Student: How does a small protein grip a surface where charged side chains lie among greasy and aromatic ones, so that covering one kind risks burying the other? That is the problem on this RES domain-containing protein from Dyadobacter.

Target: MHVFRISESQFINDLSGYGASLRGGRWNDVGTHALYTGSSVALSAWEVRVYLDNTFLPRDDFYSIAFISIPIDSIKEVVFSNDNWKIDGQITREIGEEWIDEGKYLCLKVPSAIIPYEYNIIINPAHSLINQVSIVRVENFIFDPRTFNIL

Starting minibinder: QKFDVKDFVRNFDKFGDEDAAALMQKLKKLSQSKDPEIKKQAKKYIKILKKSKKIHQEFIKKNQ

Co-folded model of the target and the binder:
Amino acid sequence: MHVFRISESQFINDLSGYGASLRGGRWNDVGTHALYTGSSVALSAWEVRVYLDNTFLPRDDFYSIAFISIPIDSIKEVVFSNDNWKIDGQITREIGEEWIDEGKYLCLKVPSAIIPYEYNIIINPAHSLINQVSIVRVENFIFDPRTFNIL
Amino acid sequence: QKFDVKDFVRNFDKFGDEDAAALMQKLKKLSQSKDPEIKKQAKKYIKILKKSKKIHQEFIKKNQ
Repeated sequence: MHVFRISESQFINDLSGYGASLRGGRWNDVGTHALYTGSSVALSAWEVRVYLDNTFLPRDDFYSIAFISIPIDSIKEVVFSNDNWKIDGQITREIGEEWIDEGKYLCLKVPSAIIPYEYNIIINPAHSLINQVSIVRVENFIFDPRTFNIL
Repeated sequence: QKFDVKDFVRNFDKFGDEDAAALMQKLKKLSQSKDPEIKKQAKKYIKILKKSKKIHQEFIKKNQ
């Protein structure tokens, strides 16, 4: 199946999850490598857009999108009965760290904190199946200027 | 309010090699702090980020 990653163009070919290790993420601690992807192009755009400065439009060549092929038979799904995970980053980080430490599944399928009803796919780059994860296409990605307040 | 090295690392604004070098330089400065807790935490994060960089380099070699 295909998953989508939007990142700064200089890092788009890097499947190591190094960027997420520098500050940690919702599903990984500082120092843990994890590759964050979205289940759709639109979701991936929102996951990046919400953290951007609303008053600064990126240059046309600053972001790229990668179309990434992943195997479908090594995905662990995370399901919650309530929304507490959205406000308690420790819950999600503990789940993500346990998934990586166990090393059983290549991918973690997680709900999006940004778009309800949608999901992201997190990839463990240390998993033995990482060689089945490949970039099939890379394109320039431009956020619609109307989503910024630059007037 | 009490300075927290973990919060500082998690909220560092920039990514990439240039940003990683800037983060490391600031952590090295914090590792010389008079506050023993800040000094200890800064040394811990320096070790973590150095290990992360080595993992990155090994990944790039294996997957070129």

Tutor: Every structure and binding outcome here is computed, not measured. Each step swaps binder residues in the parent sequence, the best design so far.

Student: What does p.Lys53Arg + p.Phe59Gln do in helix 3?

Tutor: Predicted binding is greatly reduced. Arg53 leans on target Tyr18, but Gln59 gives up the phenyl ring's packing against target Leu15, Ser16, Pro125 and Ile130. A polar amide probably covers that greasy patch poorly.

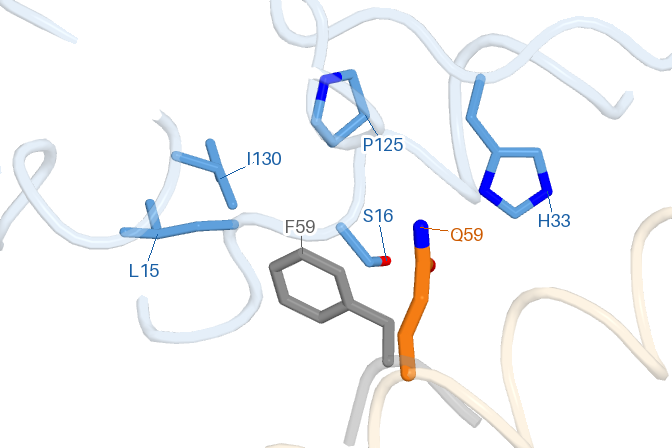
The p.Phe59Gln swap near target Leu15, Pro125 and Ile130, with the old side chain gray, the new orange and target residues blue. Throughout, dashed lines are the polar contacts of just the one model drawn; the text goes by what most predictions agree on, which may be fewer bonds.

Student: And p.Asp4Asn + p.Phe15Pro, both in loops?

Tutor: Predicted binding is essentially unchanged. Position 4 makes no lasting contact either way, and Phe15 only grazes target Glu8 and Phe11, so proline has little to lose.

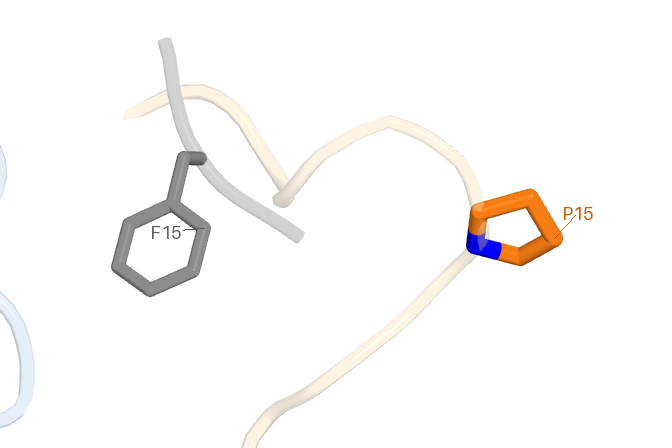
The p.Phe15Pro swap, with no target residue near enough to draw.

Student: What about p.Lys6Glu in helix 1 + p.Asp13Pro + p.Phe15Pro in the loop + p.Ile60Met in helix 3?

Tutor: Predicted affinity is higher, and this becomes the parent sequence. The contacts don't explain it, since these positions at most brush the target. Prolines may stiffen the loop, but no swap can be credited alone.

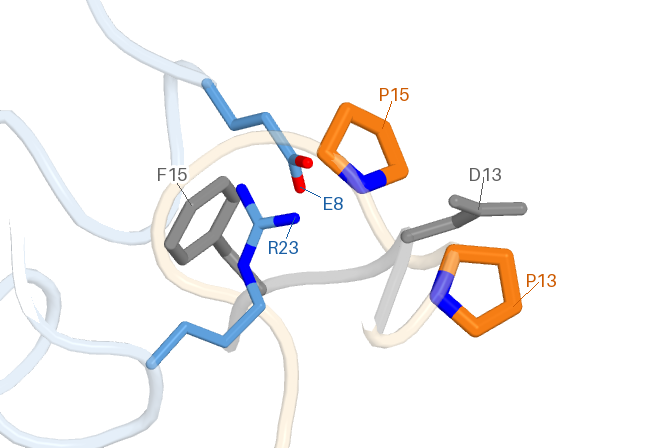
The p.Phe15Pro and p.Asp13Pro swaps with target Glu8 and Arg23.

Student: Next, p.Arg10Tyr in helix 1 + p.Glu18Leu in the loop?

Tutor: The predicted effect is negative. Tyr10 hydrogen-bonds to target Asp29 and Val30 but drops arginine's bond to the target Gly25 backbone. Leu18 finds no steady partner. Relieving like-charge pairings with target Arg93 and Glu8 is apparently not enough.

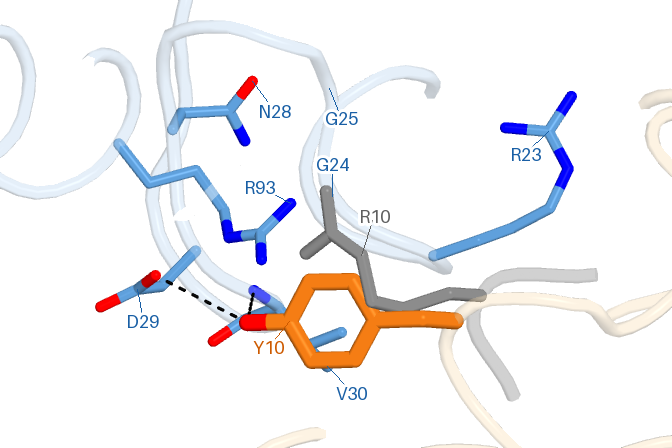
The p.Arg10Tyr swap near target Gly25, Asp29, Val30 and Arg93.

Student: How about p.Phe12Ser + p.Asp17Ala + p.Glu18Val in the loop + p.Ser52Glu in helix 3?

Tutor: That is computed to be highly unfavorable. The binder sits differently, with Glu52 salt-bridging target Arg23 in place of serine's hydrogen bonds to target Ser21 and His33. Position 12 loses its backbone bond to that arginine, and position 17 leaves target Phe11. Glutamate may be too big for serine's spot.

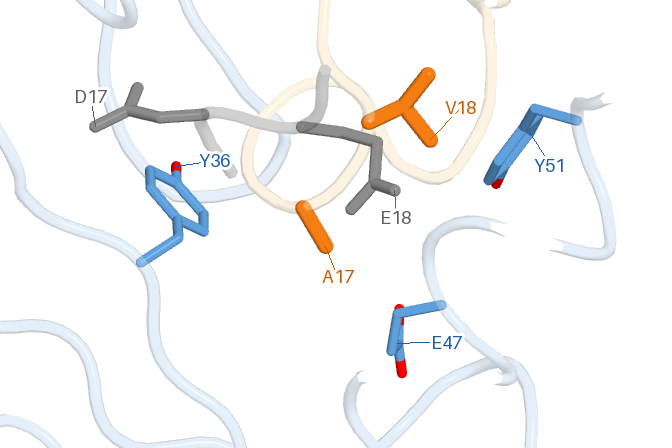
The p.Asp17Ala and p.Glu18Val swaps with target Tyr36, Glu47 and Tyr51.

Student: And p.Arg10His + p.Glu18Gln + p.Tyr45Arg + p.Lys53Leu, the latter pair in helix 3?

Tutor: Predicted affinity is lower. The binder shifts, and His10 pairs backbones with target Arg26 instead of reaching target Gly25. Gln18, Arg45 and Leu53 all find contacts, but binder Val9 leaves target Val30 and binder Phe12 loses its bond to target Arg23, perhaps outweighing the gains.

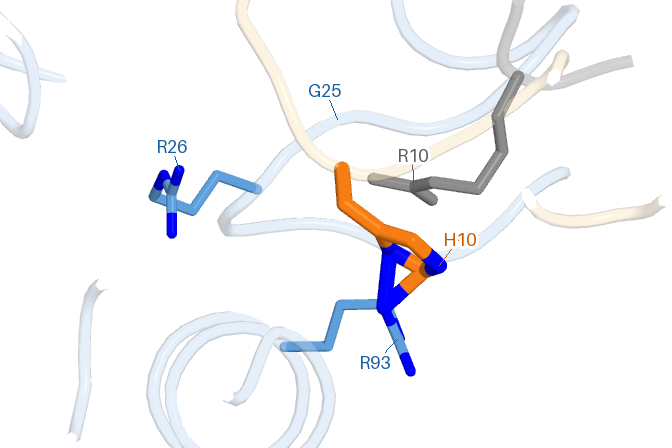
The p.Arg10His swap near target Gly25, Arg26 and Arg93.

Student: What of p.Ala20Gly in the loop + p.Phe59Trp?

Tutor: Predicted binding is greatly improved, giving a new parent sequence. Trp59 still covers target Leu15, Ser16 and Pro125, and adds a hydrogen bond to that proline's backbone; indole has an NH that phenylalanine lacks. Gly20 hardly touches the target, yet binder Pro13 and Asp17 gain backbone bonds to target Arg23, and binder Pro15 meets target Leu52. Glycine may let the loop settle, so either swap could contribute.

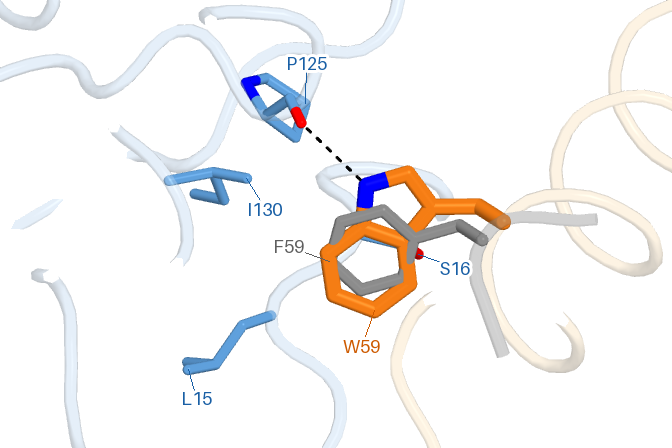
The p.Phe59Trp swap with target Leu15, Ser16, Pro125 and Ile130.

Student: Then p.Val9Gln in helix 1 + p.Asp19Thr in the loop?

Tutor: The pair is predicted to diminish binding sharply. Gln9 loses valine's packing on target Val30, Thr19 loses target Phe11, and binder Arg10 lets go of target Gly25 and Arg93. A new salt bridge from binder Glu6 to target Arg93 seems poor compensation.

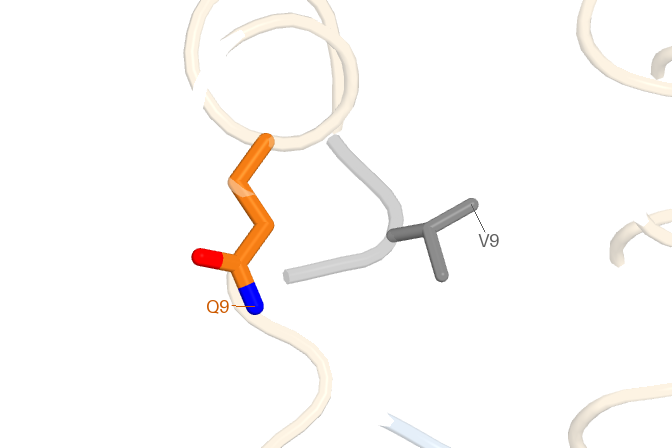
The p.Val9Gln swap, with no target residue within drawing range.

Student: What happens with p.Phe12Glu + p.Gly16Asn in the loop?

Tutor: Predicted binding is reduced. Glu12 salt-bridges target Arg23 and Asn16 hydrogen-bonds to target Glu8, but the backbone bonds from these positions go. Binder Pro13, Lys14 and Pro15 also lose contacts, suggesting that loop shape matters more than an added charge pair.

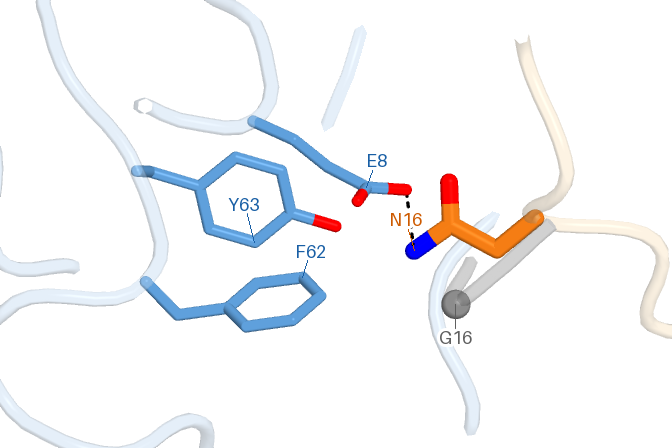
The p.Gly16Asn swap near target Glu8, Phe62 and Tyr63.

Student: And nearby, p.Glu18Lys + p.Asp19Phe?

Tutor: This is computed to be unfavorable. In this parent sequence, Glu18 salt-bridges target Arg5 and bonds to the target Glu8 backbone, whereas lysine merely skims target Gln10. Phe19 rests on target Phe11 and Tyr18, but the loop's hold on target Leu52 and Arg23 loosens.

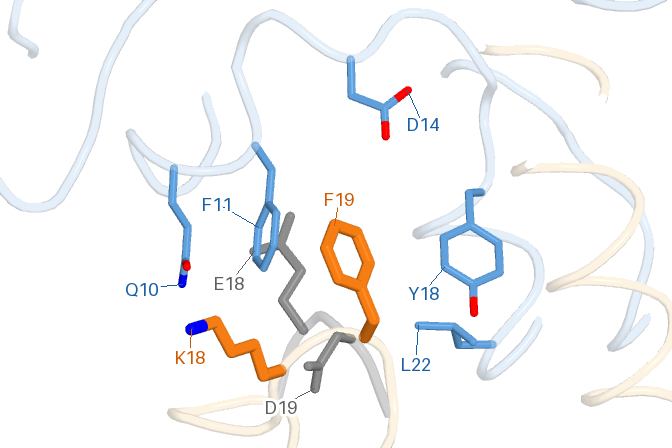
The p.Glu18Lys and p.Asp19Phe swaps with target Gln10, Phe11 and Tyr18.

Student: What about p.Phe12Trp + p.Gly16Pro + p.Glu18Arg, with p.Leu49Phe in helix 3?

Tutor: Predicted affinity is much lower. Arg18 pairs with target Glu8 instead of Arg5, and Phe49 packs against target Leu22 and Val30. However, Pro16, which has no backbone NH, loses glycine's bond to target Glu8, while positions 12, 13 and 17 lose theirs to target Arg23. The loop probably no longer fits.

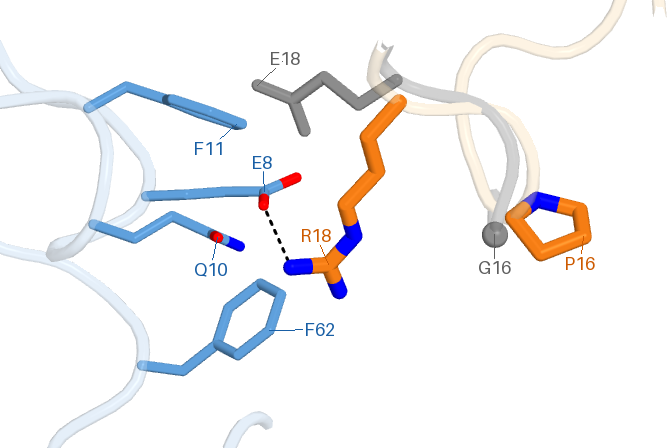
The p.Glu18Arg and p.Gly16Pro swaps near target Glu8, Phe11 and Phe62.

Student: And p.Lys53Arg + p.Met60Ile in helix 3?

Tutor: Predicted binding stays about the same. Either long, basic side chain lies against target Tyr18, and position 60 only brushes target Asp14. That points to p.Phe59Gln as the likely problem in the first step.

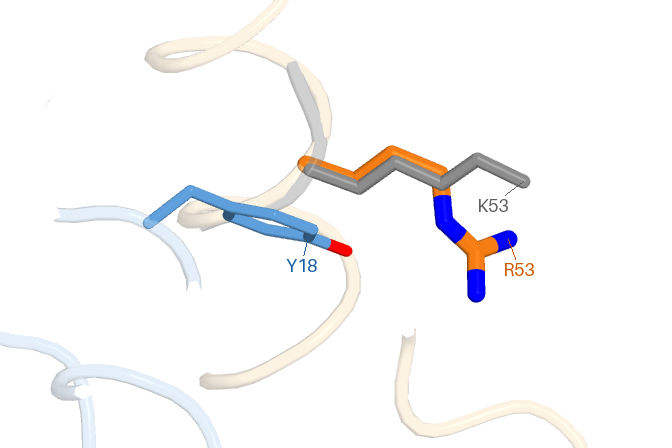
The p.Lys53Arg swap beside target Tyr18.

Student: How does p.Val9Asp + p.Arg10Tyr + p.Lys53Trp + p.Trp59Lys fare?

Tutor: The predicted effect is strongly negative. No reliable placement emerges, so the new contacts are unknown. Putting charges where Val9 and Trp59 meet greasy target surfaces is a plausible cause.

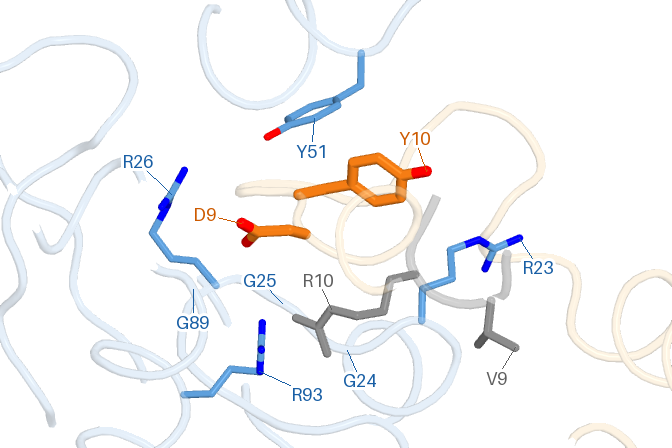
The p.Arg10Tyr and p.Val9Asp swaps laid onto the earlier pose, near target Arg23, Gly25 and Arg93.

Student: What about p.Arg10Tyr + p.Asp19Leu + p.Tyr45Phe + p.Ser52Met?

Tutor: Predicted binding is heavily reduced, and the binder docks differently. Leu19 keeps touching target Phe11, but Tyr10 and Phe45 have no stable partners. Met52 lies on target Arg23, without serine's bonds to target Ser21 and His33. Again, a larger residue here accompanies a changed pose.

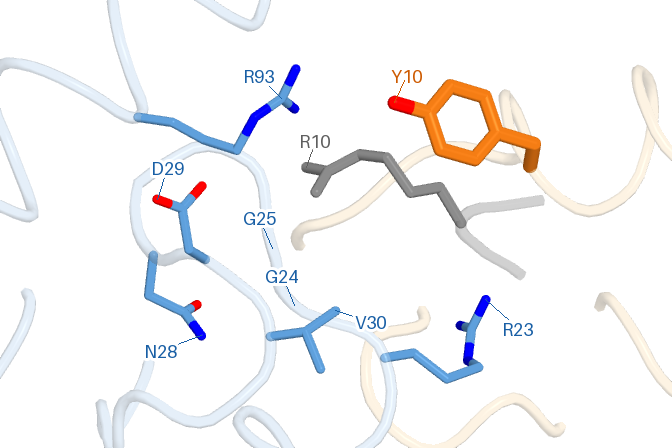
The p.Arg10Tyr swap with target Gly25, Val30 and Arg93.

Student: And p.Val9Tyr + p.Arg10Trp + p.Phe12Asp + p.Glu18Asn?

Tutor: Together they are predicted to diminish binding greatly. Tyr9 moves from target Val30 toward Asp29 and Arg93, and Trp10 turns to target Arg23. Asp12 loses contact, while Asn18 bonds to target Glu8 without the Arg5 salt bridge. The bulky rings may drive the accompanying shift in pose.

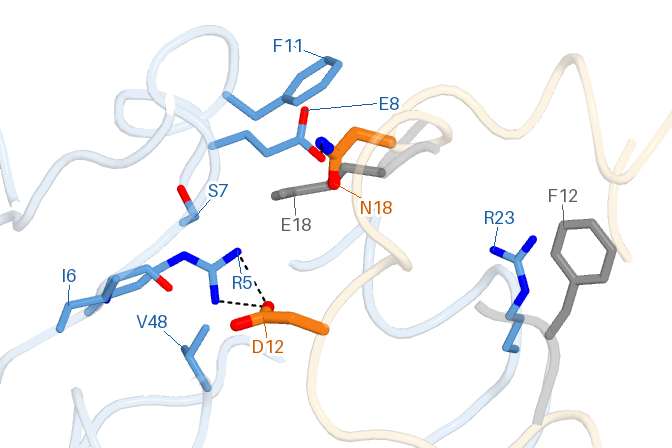
The p.Glu18Asn and p.Phe12Asp swaps near target Arg5, Glu8 and Arg23.

Student: What of p.Arg10Lys + p.Gly16Glu + p.Glu18Leu, with p.Leu23Met in helix 2?

Tutor: Predicted affinity is far lower. Lys10 keeps the charge but not the bond to target Gly25. Glu16 loses the bond to target Glu8, whose like charge may repel it. Leu18 retains packing but cannot pair with target Arg5, and Met23 remains marginal.

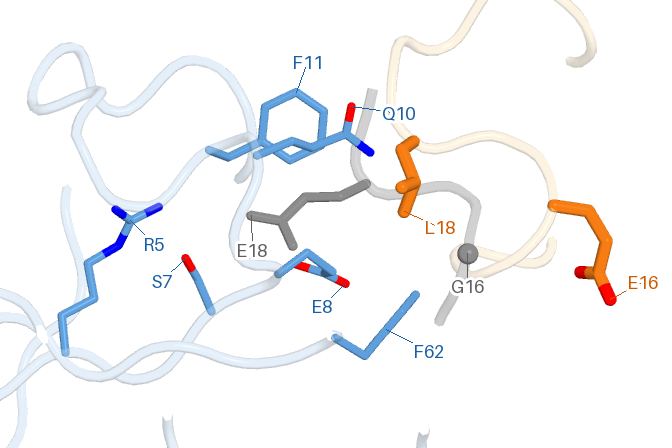
The p.Glu18Leu and p.Gly16Glu swaps with target Arg5, Glu8 and Phe11.

Student: And p.Phe12Leu in the loop + p.His56Phe in helix 3?

Tutor: The predicted effect is negative. Leu12 preserves the backbone bond to target Arg23. Phe56 packs much as histidine does but cannot hydrogen-bond to target Asp14 and Ser16, and binder Trp59 loses target Pro125. Histidine's polar ring probably helps seat this helix.

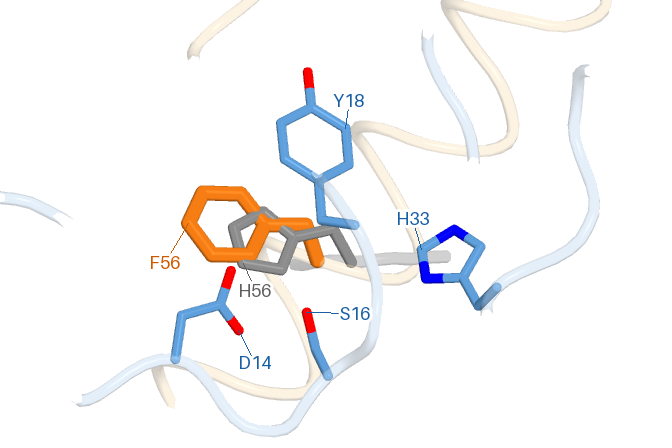
The p.His56Phe swap near target Asp14, Ser16 and Tyr18.

Student: Which design comes out best?

Tutor: The one carrying p.Lys6Glu + p.Asp13Pro + p.Phe15Pro + p.Ala20Gly + p.Phe59Trp + p.Ile60Met. Its predicted binding is greatly improved over the start, with a confidently modelled interface.

Final sequence: QKFDVEDFVRNFPKPGDEDGAALMQKLKKLSQSKDPEIKKQAKKYIKILKKSKKIHQEWMKKNQ

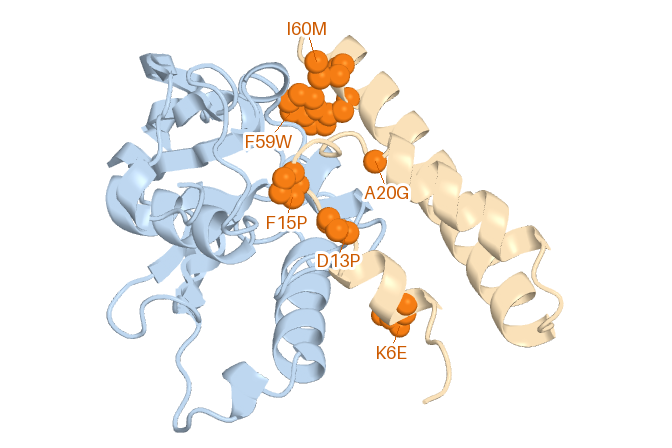
The final complex, with the target pale blue, the binder pale orange and side chains changed from the start as orange spheres.

Student: So what does this target want?

Tutor: Swaps come in groups, so individual roles are inferred. On binder helix 3, the predictions favor tryptophan at 59 for the target's Leu15 and Pro125 patch, histidine at 56 for its Asp14 and Ser16, and a small hydroxyl at 52 for its Ser21 and His33. Lysine or arginine serves at 53.

Binder Val9, Tyr45 and Ile48 give target Val30 nonpolar cover, while binder Arg10 reaches the target Gly25 backbone despite nearby positive charge. In the binder loop, the predictions favor a backbone able to bond to target Arg23 and Glu8, with prolines at 13 and 15, glycines at 16 and 20, and Glu18 facing target Arg5.

They disfavor glutamine or lysine at 59, polar or bulky residues at 9, larger ones at 52, and new side-chain contacts that cost the loop its backbone bonds.